How do you grip a surface that is greasy in the middle and charged around the rim? That is the problem posed by this site on an archaeal Fe-S cluster protein, where a helix and a neighboring strand present leucine, alanine and methionine among lysines and acidic residues. A binder has to cover the nonpolar patch while leaving the charges with either partners or water.

The target sequence is: MFVERVEQVLPCFADPWKIRMIAYLNSPPDLKEMAEALDTRYCESLGVVLVRLGKREVNFFASGKVSIRMVNDIEEGKKLVNSLLAMIAHKQILKE

The starting design, a helical minibinder of 64 residues, is: NSLFDLFEDNKDLFKDLLEMYPKSSKKEIAKLAEKKGMSFEEAMEESRKMLLGVIKDYFKKQEN

Computed backbone of the complex, before any changes:
Amino acid sequence: MFVERVEQVLPCFADPWKIRMIAYLNSPPDLKEMAEALDTRYCESLGVVLVRLGKREVNFFASGKVSIRMVNDIEEGKKLVNSLLAMIAHKQILKE
Amino acid sequence: NSLFDLFEDNKDLFKDLLEMYPKSSKKEIAKLAEKKGMSFEEAMEESRKMLLGVIKDYFKKQEN
């Protein structure tokens, strides 16, 4: 599982040097498993997993849509999401 | 080596990820420590090494 494509890139209102972006994963995630693996909030009513890392925000949706905010550029947004996905994969290996 | 190059322009992101990992993985690290008969601190360092390897492999796949 990894970021497959980026569809939307806009500046952040709070900091014009930062962006918000929409990306899509190559496959739909299991949000419940993701939230457990990252030890973060799963909002079942909204169908979203929220991850906050410093000022950065990442929202994972069941469709494979990902909302990323307060990153420097597209490459940082992709690195952030793919690193979170790597952490999920790593925790699954640890459970063996 | 290639992991440090990967985050060369994103050092704040790298630091924040390394800080997040131990906090989110305390249970799994404690389980590893018990399974392998090592201290929690030793298991944490081993898990960080494994995480860095997993991240490196993930990002290699993005280049191809």

All structures and binding effects here are computed, and only experiments could confirm them. Each trial mutates the binder's best version so far, called the parent, and is compared with it.

## Trial 1: Positions 17, 58 and 59

What happens with Leu17→Ile, Tyr58→Asn and Phe59→Met? Leu17 rests on target Leu53, Ser83 and Met87. Tyr58 touches target Leu85 and Ala86 and hydrogen-bonds to the Met1 backbone, while Phe59 meets target Lys79 and Asn82.

Predicted affinity is about the same, so the parent stays. Ile17 loses Leu53 and Asn58 only grazes the target, but Met59 keeps both partners. New contacts elsewhere, including binder Leu51 against target Ala86, may compensate.

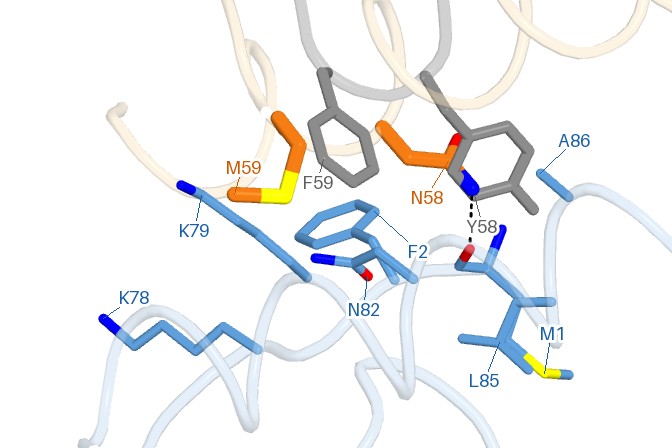
Tyr58→Asn and Phe59→Met near target Lys79, Asn82, Leu85 and Ala86, with old side chains gray, new ones orange and target residues blue. The close-ups each come from a single predicted structure, whose polar contacts are dashed; some don't hold up in repeat predictions, and the text doesn't count them.

## Trial 2: Positions 50 and 61

Do Met50→Gln and Lys61→Ala matter? Met50 lies against target His90, and Lys61 has no lasting partner.

Predicted binding is essentially unchanged, and neither mutation is kept. Gln50 still reaches His90, suggesting that a polar side chain of similar length can do this job. Ala61 stays out of steady contact.

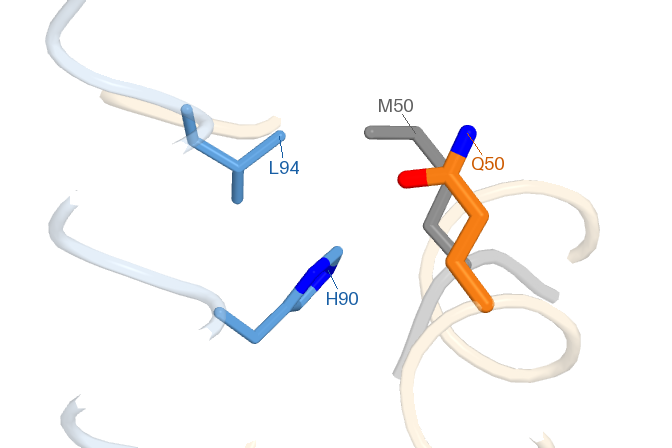
Met50→Gln beside target His90 and Leu94.

## Trial 3: Smaller residues in the second helix

What do Leu17→Ala and Lys23→Gly do? Leu17 covers target Leu53, Ser83 and Met87, whereas Lys23 just brushes target Asp39.

Predicted affinity decreases sharply, and the pair is dropped. The binder can no longer be placed reliably, so there are no contacts to interpret. Alanine may leave a nonpolar gap, or glycine may loosen the helix.

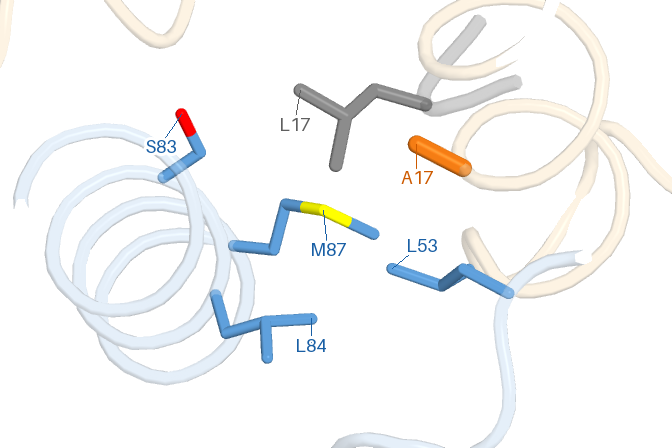
Leu17→Ala with target Leu53, Ser83, Leu84 and Met87.

## Trial 4: An isomer at 17

How does Leu17→Ile fare alone? It shifts the branch point of the side chain facing target Leu53, Ser83 and Met87.

The mutation is computed to be roughly neutral and is not adopted. Ile17 retains only Ser83, while binder Ser47 gains a hydrogen bond to target His90. Leucine's exact shape appears dispensable.

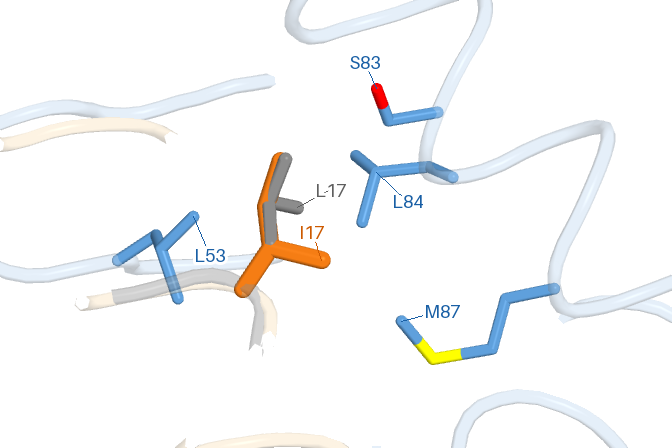
Leu17→Ile among target Leu53, Ser83, Leu84 and Met87.

## Trial 5: Positions 51 and 61

What comes of pairing Leu51→Phe with Lys61→Ala? Leu51 sits against target Met87 and His90, while Lys61 makes no stable contact.

Predicted binding is much stronger, and this design becomes the parent. Phe51 has the same two partners, and target Lys91 gains a hydrogen bond from binder Ser25 while losing its salt bridge to binder Glu28. Ala61 still lacks a partner and also featured in neutral trial 2, so phenylalanine is the likelier cause, though it is not tested alone. Its broad ring may fit methionine and histidine more snugly.

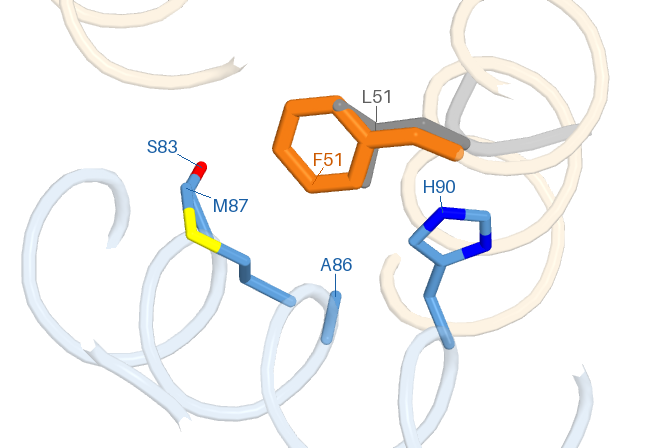
Leu51→Phe facing target Ser83, Ala86, Met87 and His90.

## Trial 6: A ring in the loop

What does Asn10→Tyr change? In the parent, this loop asparagine hydrogen-bonds to target Glu76 and Lys79.

The mutation is predicted to stabilize the complex and is carried forward. Tyr10 hydrogen-bonds to target Asp73 and lies against it, Glu75, Glu76 and Lys79. Tyrosine probably suits this charged rim because its ring covers the carbon stems of the side chains while its hydroxyl offers a polar partner.

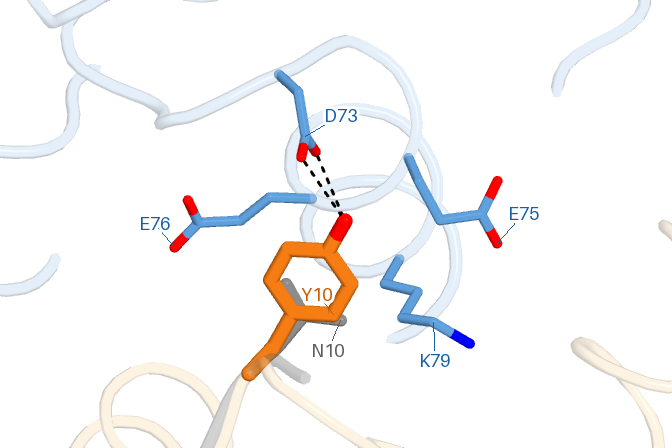
Asn10→Tyr beside target Asp73, Glu75, Glu76 and Lys79.

## Trial 7: Positions 16, 29 and 58

How do Asp16→Glu, Ile29→Val and Tyr58→Val fare together? Asp16 touches target Leu53 and forms a salt bridge with Arg56. Ile29 has no steady partner, and Tyr58 now lies on target Leu85, Ala86 and Ala89.

Predicted affinity increases, and all three join the parent. Glu16 keeps both contacts and adds a hydrogen bond to the backbone of target Gly54. Val58 nestles against target Phe2, Asn82 and Ala86, while Val29 stays off the interface. Longer reach at 16 or a compact fit at 58 could be responsible.

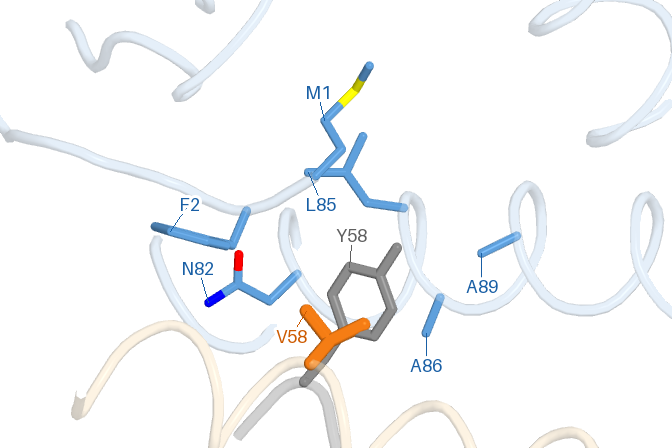
Tyr58→Val near target Phe2, Asn82, Leu85, Ala86 and Ala89.

## Trial 8: Positions 2, 21 and 62

What about Ser2→Glu, Tyr21→Arg and Gln62→Ser? Ser2 has no regular partner. Tyr21 touches target Met87 and His90, hydrogen-bonding to the latter. Gln62 rests on target Phe2 and hydrogen-bonds to Asn82 and the Val3 backbone.

The combination is computed to be unfavorable and is discarded. Glu2 remains uninvolved and Ser62 preserves glutamine's contacts, but Arg21 loses His90, making it the main suspect.

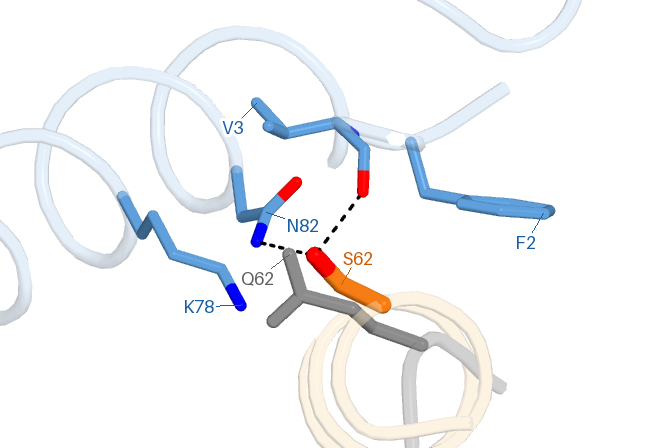
Gln62→Ser with target Phe2, Val3, Lys78 and Asn82.

## Trial 9: Arginine at 21

What does Tyr21→Arg do by itself? It replaces the ring that contacts target Met87 and His90 with a flexible, charged chain.

Predicted binding is far weaker, so tyrosine stays. Arg21 scarcely reaches Met87 and leaves His90, which also loses its hydrogen bond to the backbone of binder Phe51. Arginine apparently cannot reproduce the ring's fit, and its charge may be unwelcome near target Lys91.

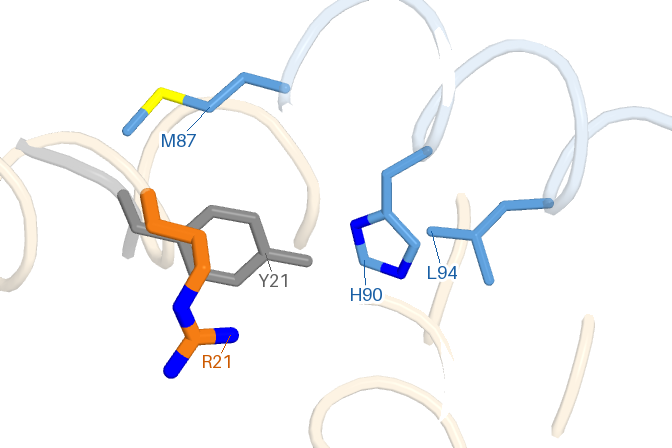
Tyr21→Arg near target Met87, His90 and Leu94.

## Trial 10: Positions 10, 51 and 58

What follows from Tyr10→Asp, Phe51→Leu and Val58→Tyr? Tyr10 covers the rim around target Asp73, Phe51 meets target Ala86, Met87 and His90, and Val58 touches target Phe2, Asn82 and Ala86.

The trio is predicted to diminish binding greatly, and the parent stands. Asp10 forms a salt bridge with target Lys79 but sits near the negative Asp73 and Glu76. Leu51 loses Ala86, and Tyr58 returns to its earlier partners. Charge repulsion may add to the cost of reversing two adopted mutations.

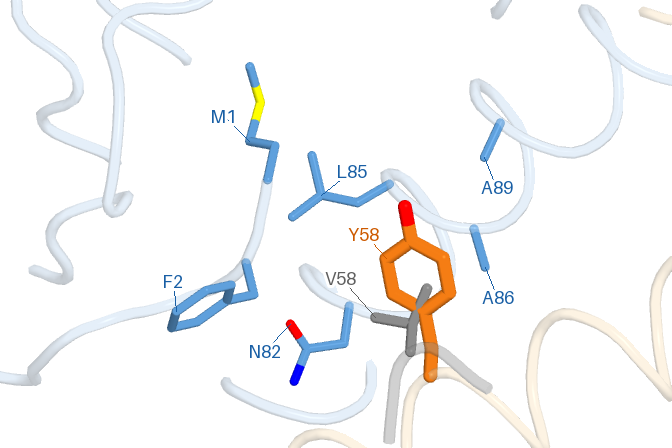
Val58→Tyr among target Phe2, Asn82, Leu85, Ala86 and Ala89.

## Trial 11: A charge at 32

How does the complex respond to Leu32→Arg? Leu32 makes only glancing contact with target Leu94.

Predicted affinity decreases, and leucine is retained. Arg32 does settle against Leu94, but binder Tyr21 loses target Met87, and binder Ser24 and Ser25 each lose a hydrogen bond to target Lys91. The new contact may come at the price of shifting the second helix.

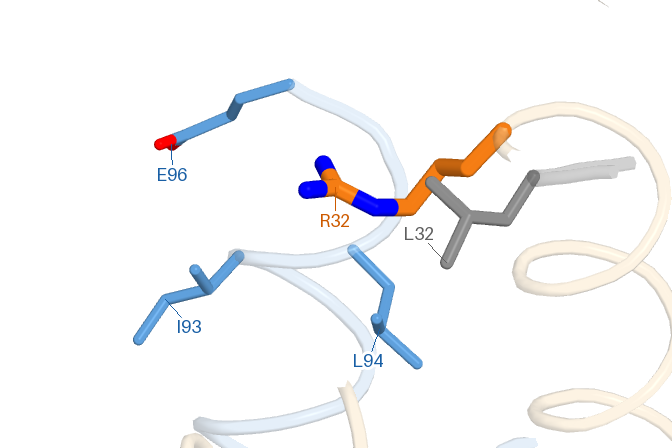
Leu32→Arg beside target Ile93, Leu94 and Glu96.

## Trial 12: Positions 32 and 62

What if Leu32→Ile accompanies Gln62→Ser? Leu32 skims target Leu94, while Gln62 engages target Phe2, Val3 and Asn82.

The pair is computed to be strongly unfavorable and is set aside. Ile32 rests on Leu94, but Ser62 exchanges all three partners for target Lys79, suggesting that the binder has moved. Ser62 keeps those partners in trial 8, so isoleucine, which branches near the backbone and suits helices less well, may contribute.

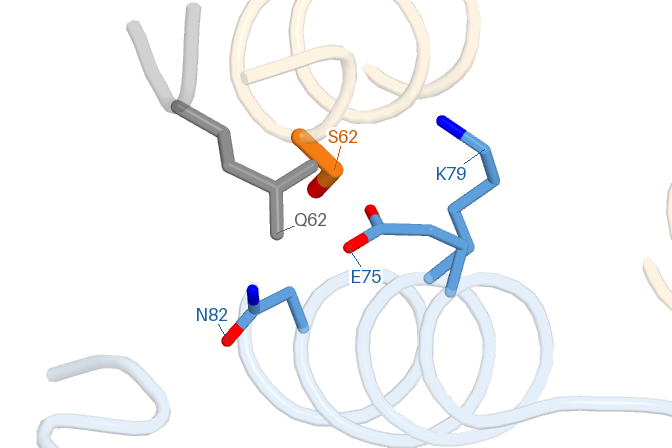
Gln62→Ser near target Glu75, Lys79 and Asn82, with the parent overlaid on the new pose.

## Trial 13: Positions 7, 10 and 17

Where do Phe7→Asp, Tyr10→Phe and Leu17→Phe lead? Phe7 grazes target Lys79 and Ser83, Tyr10 spans the rim and hydrogen-bonds to target Asp73, and Leu17 touches target Leu53 and Ser83.

They are predicted to destabilize the complex substantially, and none is kept. Phe17 adds target Leu80 and Leu84, but Phe10 holds only Lys79 and Asp7 has no steady partner. The missing hydroxyl is one plausible cause, alongside crowding at 17 or disturbed binder packing at 7.

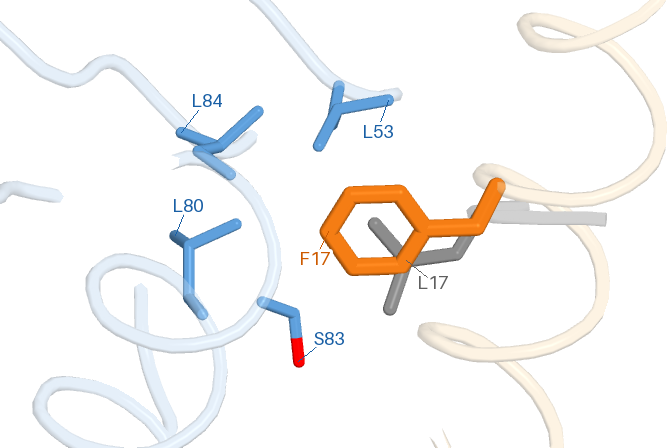
Leu17→Phe with target Leu53, Leu80, Ser83 and Leu84.

## Trial 14: Positions 21 and 24

How does Tyr21→Arg behave alongside Ser24→Ala? Tyr21 contacts target Met87 and His90, and Ser24 hydrogen-bonds to target Lys91 through both backbone and side chain.

Predicted binding is weaker, leaving the parent in place. Arg21 touches only Met87, and Ala24 merely brushes target Lys91 and Leu94. Losing the polar links to His90 and Lys91 probably contributes.

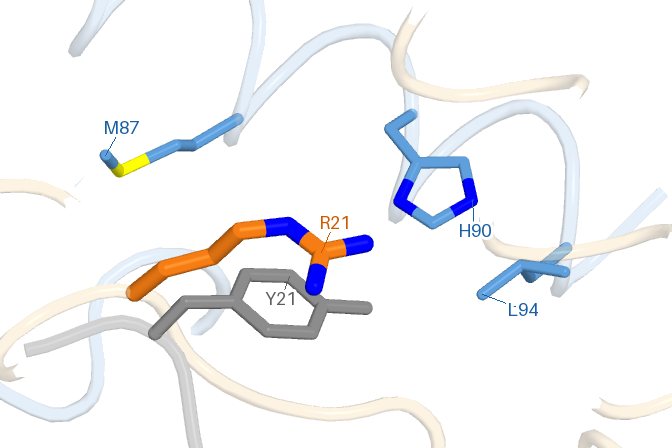
Tyr21→Arg alongside target Met87, His90 and Leu94.

## Trial 15: Leucine at 14

Does Phe14→Leu make a difference? Phe14 belongs to the second helix and has no consistent target contact.

Predicted affinity hardly moves, so the parent is retained. Leu14 also stays clear of the target, and although binder Val58 loses target Phe2, the smaller nonpolar residue seems tolerated.

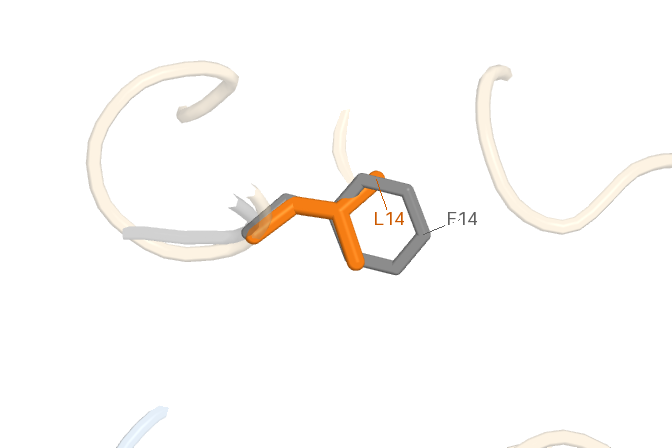
Phe14→Leu, with no target residue near enough to draw.

## Trial 16: Positions 21 and 62

What results from Tyr21→Arg with just Gln62→Ser? Tyr21 lies on target Met87 and His90, and Gln62 meets target Phe2, Val3 and Asn82.

This pair is predicted to diminish binding and is rejected. Ser62 keeps its partners, whereas Arg21 has only a faint contact with Met87, again pointing to position 21. The contacts do not explain why arginine costs less in combinations than alone.

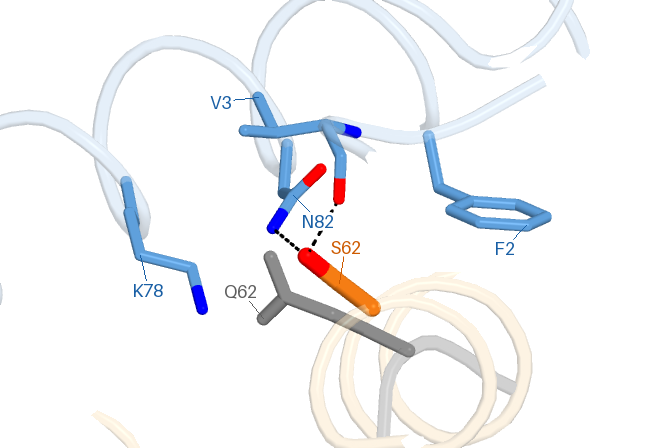
Gln62→Ser beside target Phe2, Val3, Lys78 and Asn82.

## Trial 17: Alanine at 21

What about Tyr21→Ala? This removes the ring from target Met87 and His90 without introducing a charge.

The mutation is computed to be unfavorable, and tyrosine remains. Ala21 touches Met87 but not His90, and binder Ser24 and Ser25 lose hydrogen bonds to target Lys91. Since both alanine and arginine fall short, tyrosine likely contributes directly and helps position its neighbors.

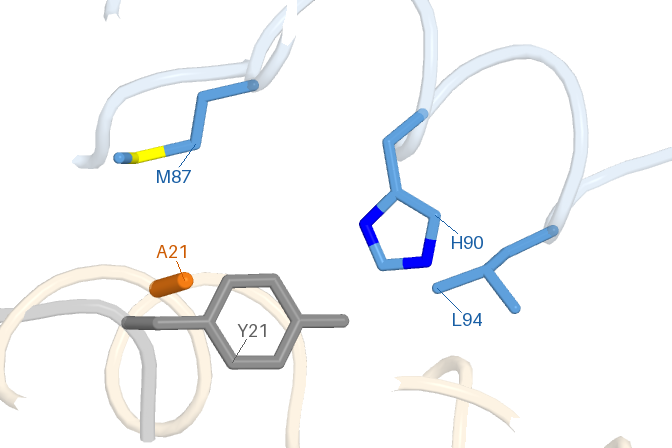
Tyr21→Ala facing target Met87, His90 and Leu94.

## Trial 18: Larger side chains

What do Leu6→Tyr, Ser24→Val and Ala61→Trp bring? The Leu6 backbone hydrogen-bonds to target Lys79, Ser24 bonds to target Lys91, and Ala61 now touches target Phe2.

Predicted affinity decreases steeply, and the parent is kept. Tyr6 adds contacts with Lys79, Val24 reaches target Leu38, Asp39 and Met87, and Trp61 stays on Phe2. However, Lys91 loses its bonds to both serine side chains, and target His90 loses its bond to binder Phe51. Extra bulk may displace these polar links, though no single mutation can be blamed.

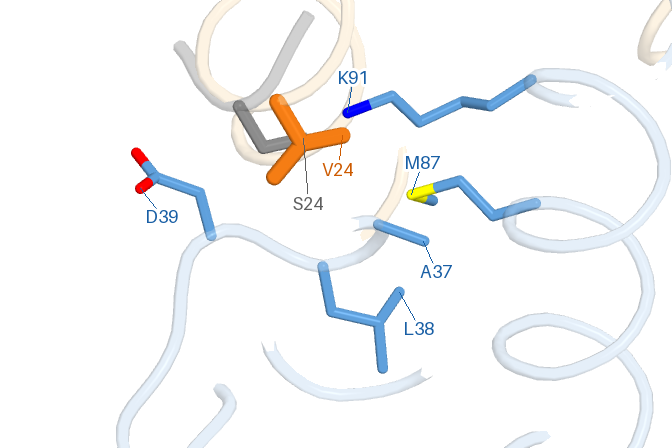
Ser24→Val near target Leu38, Asp39, Met87 and Lys91.

## What this target wants

The best design overall comes from trial 7 and carries Asn10→Tyr, Asp16→Glu, Ile29→Val, Leu51→Phe, Tyr58→Val and Lys61→Ala. Its predicted binding is far stronger than the starting design's, and its interface is modelled with confidence.

Its sequence is: NSLFDLFEDYKDLFKELLEMYPKSSKKEVAKLAEKKGMSFEEAMEESRKMFLGVIKDVFKAQEN

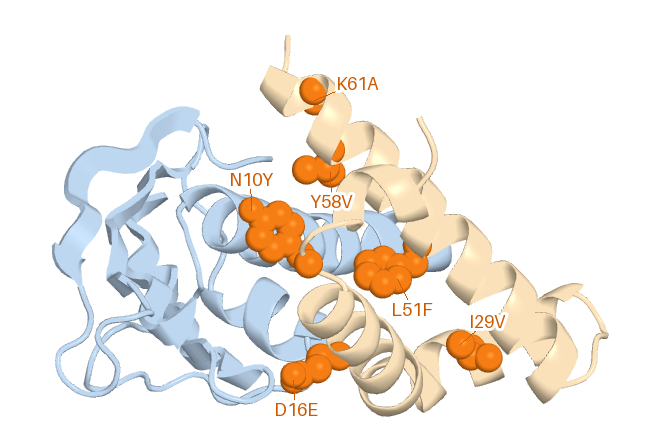
The final complex, with the target pale blue, the binder pale orange and side chains that differ from the start as orange spheres.

The predictions favor aromatic rings at binder positions 21 and 51, with tyrosine and phenylalanine covering target Met87 and His90. Binder Leu13, Leu17 and Met20 extend the nonpolar contact, and isoleucine is tolerated at 17. At the rim, the models prefer hydrogen-bonding partners: Tyr10 for target Asp73, and Ser24 and Ser25 for target Lys91. Glu16 beside target Arg56 and a compact Val58 near target Phe2 belong to a favorable combination, though their separate contributions are unknown.

The predictions argue against arginine or alanine at 21 and arginine at 32. Less directly, since the evidence comes from combined mutations, they discourage an acid at 10 and large size changes at 17. Above all, they favor preserving the hydrogen bonds around target His90 and Lys91 over simply touching more of the surface.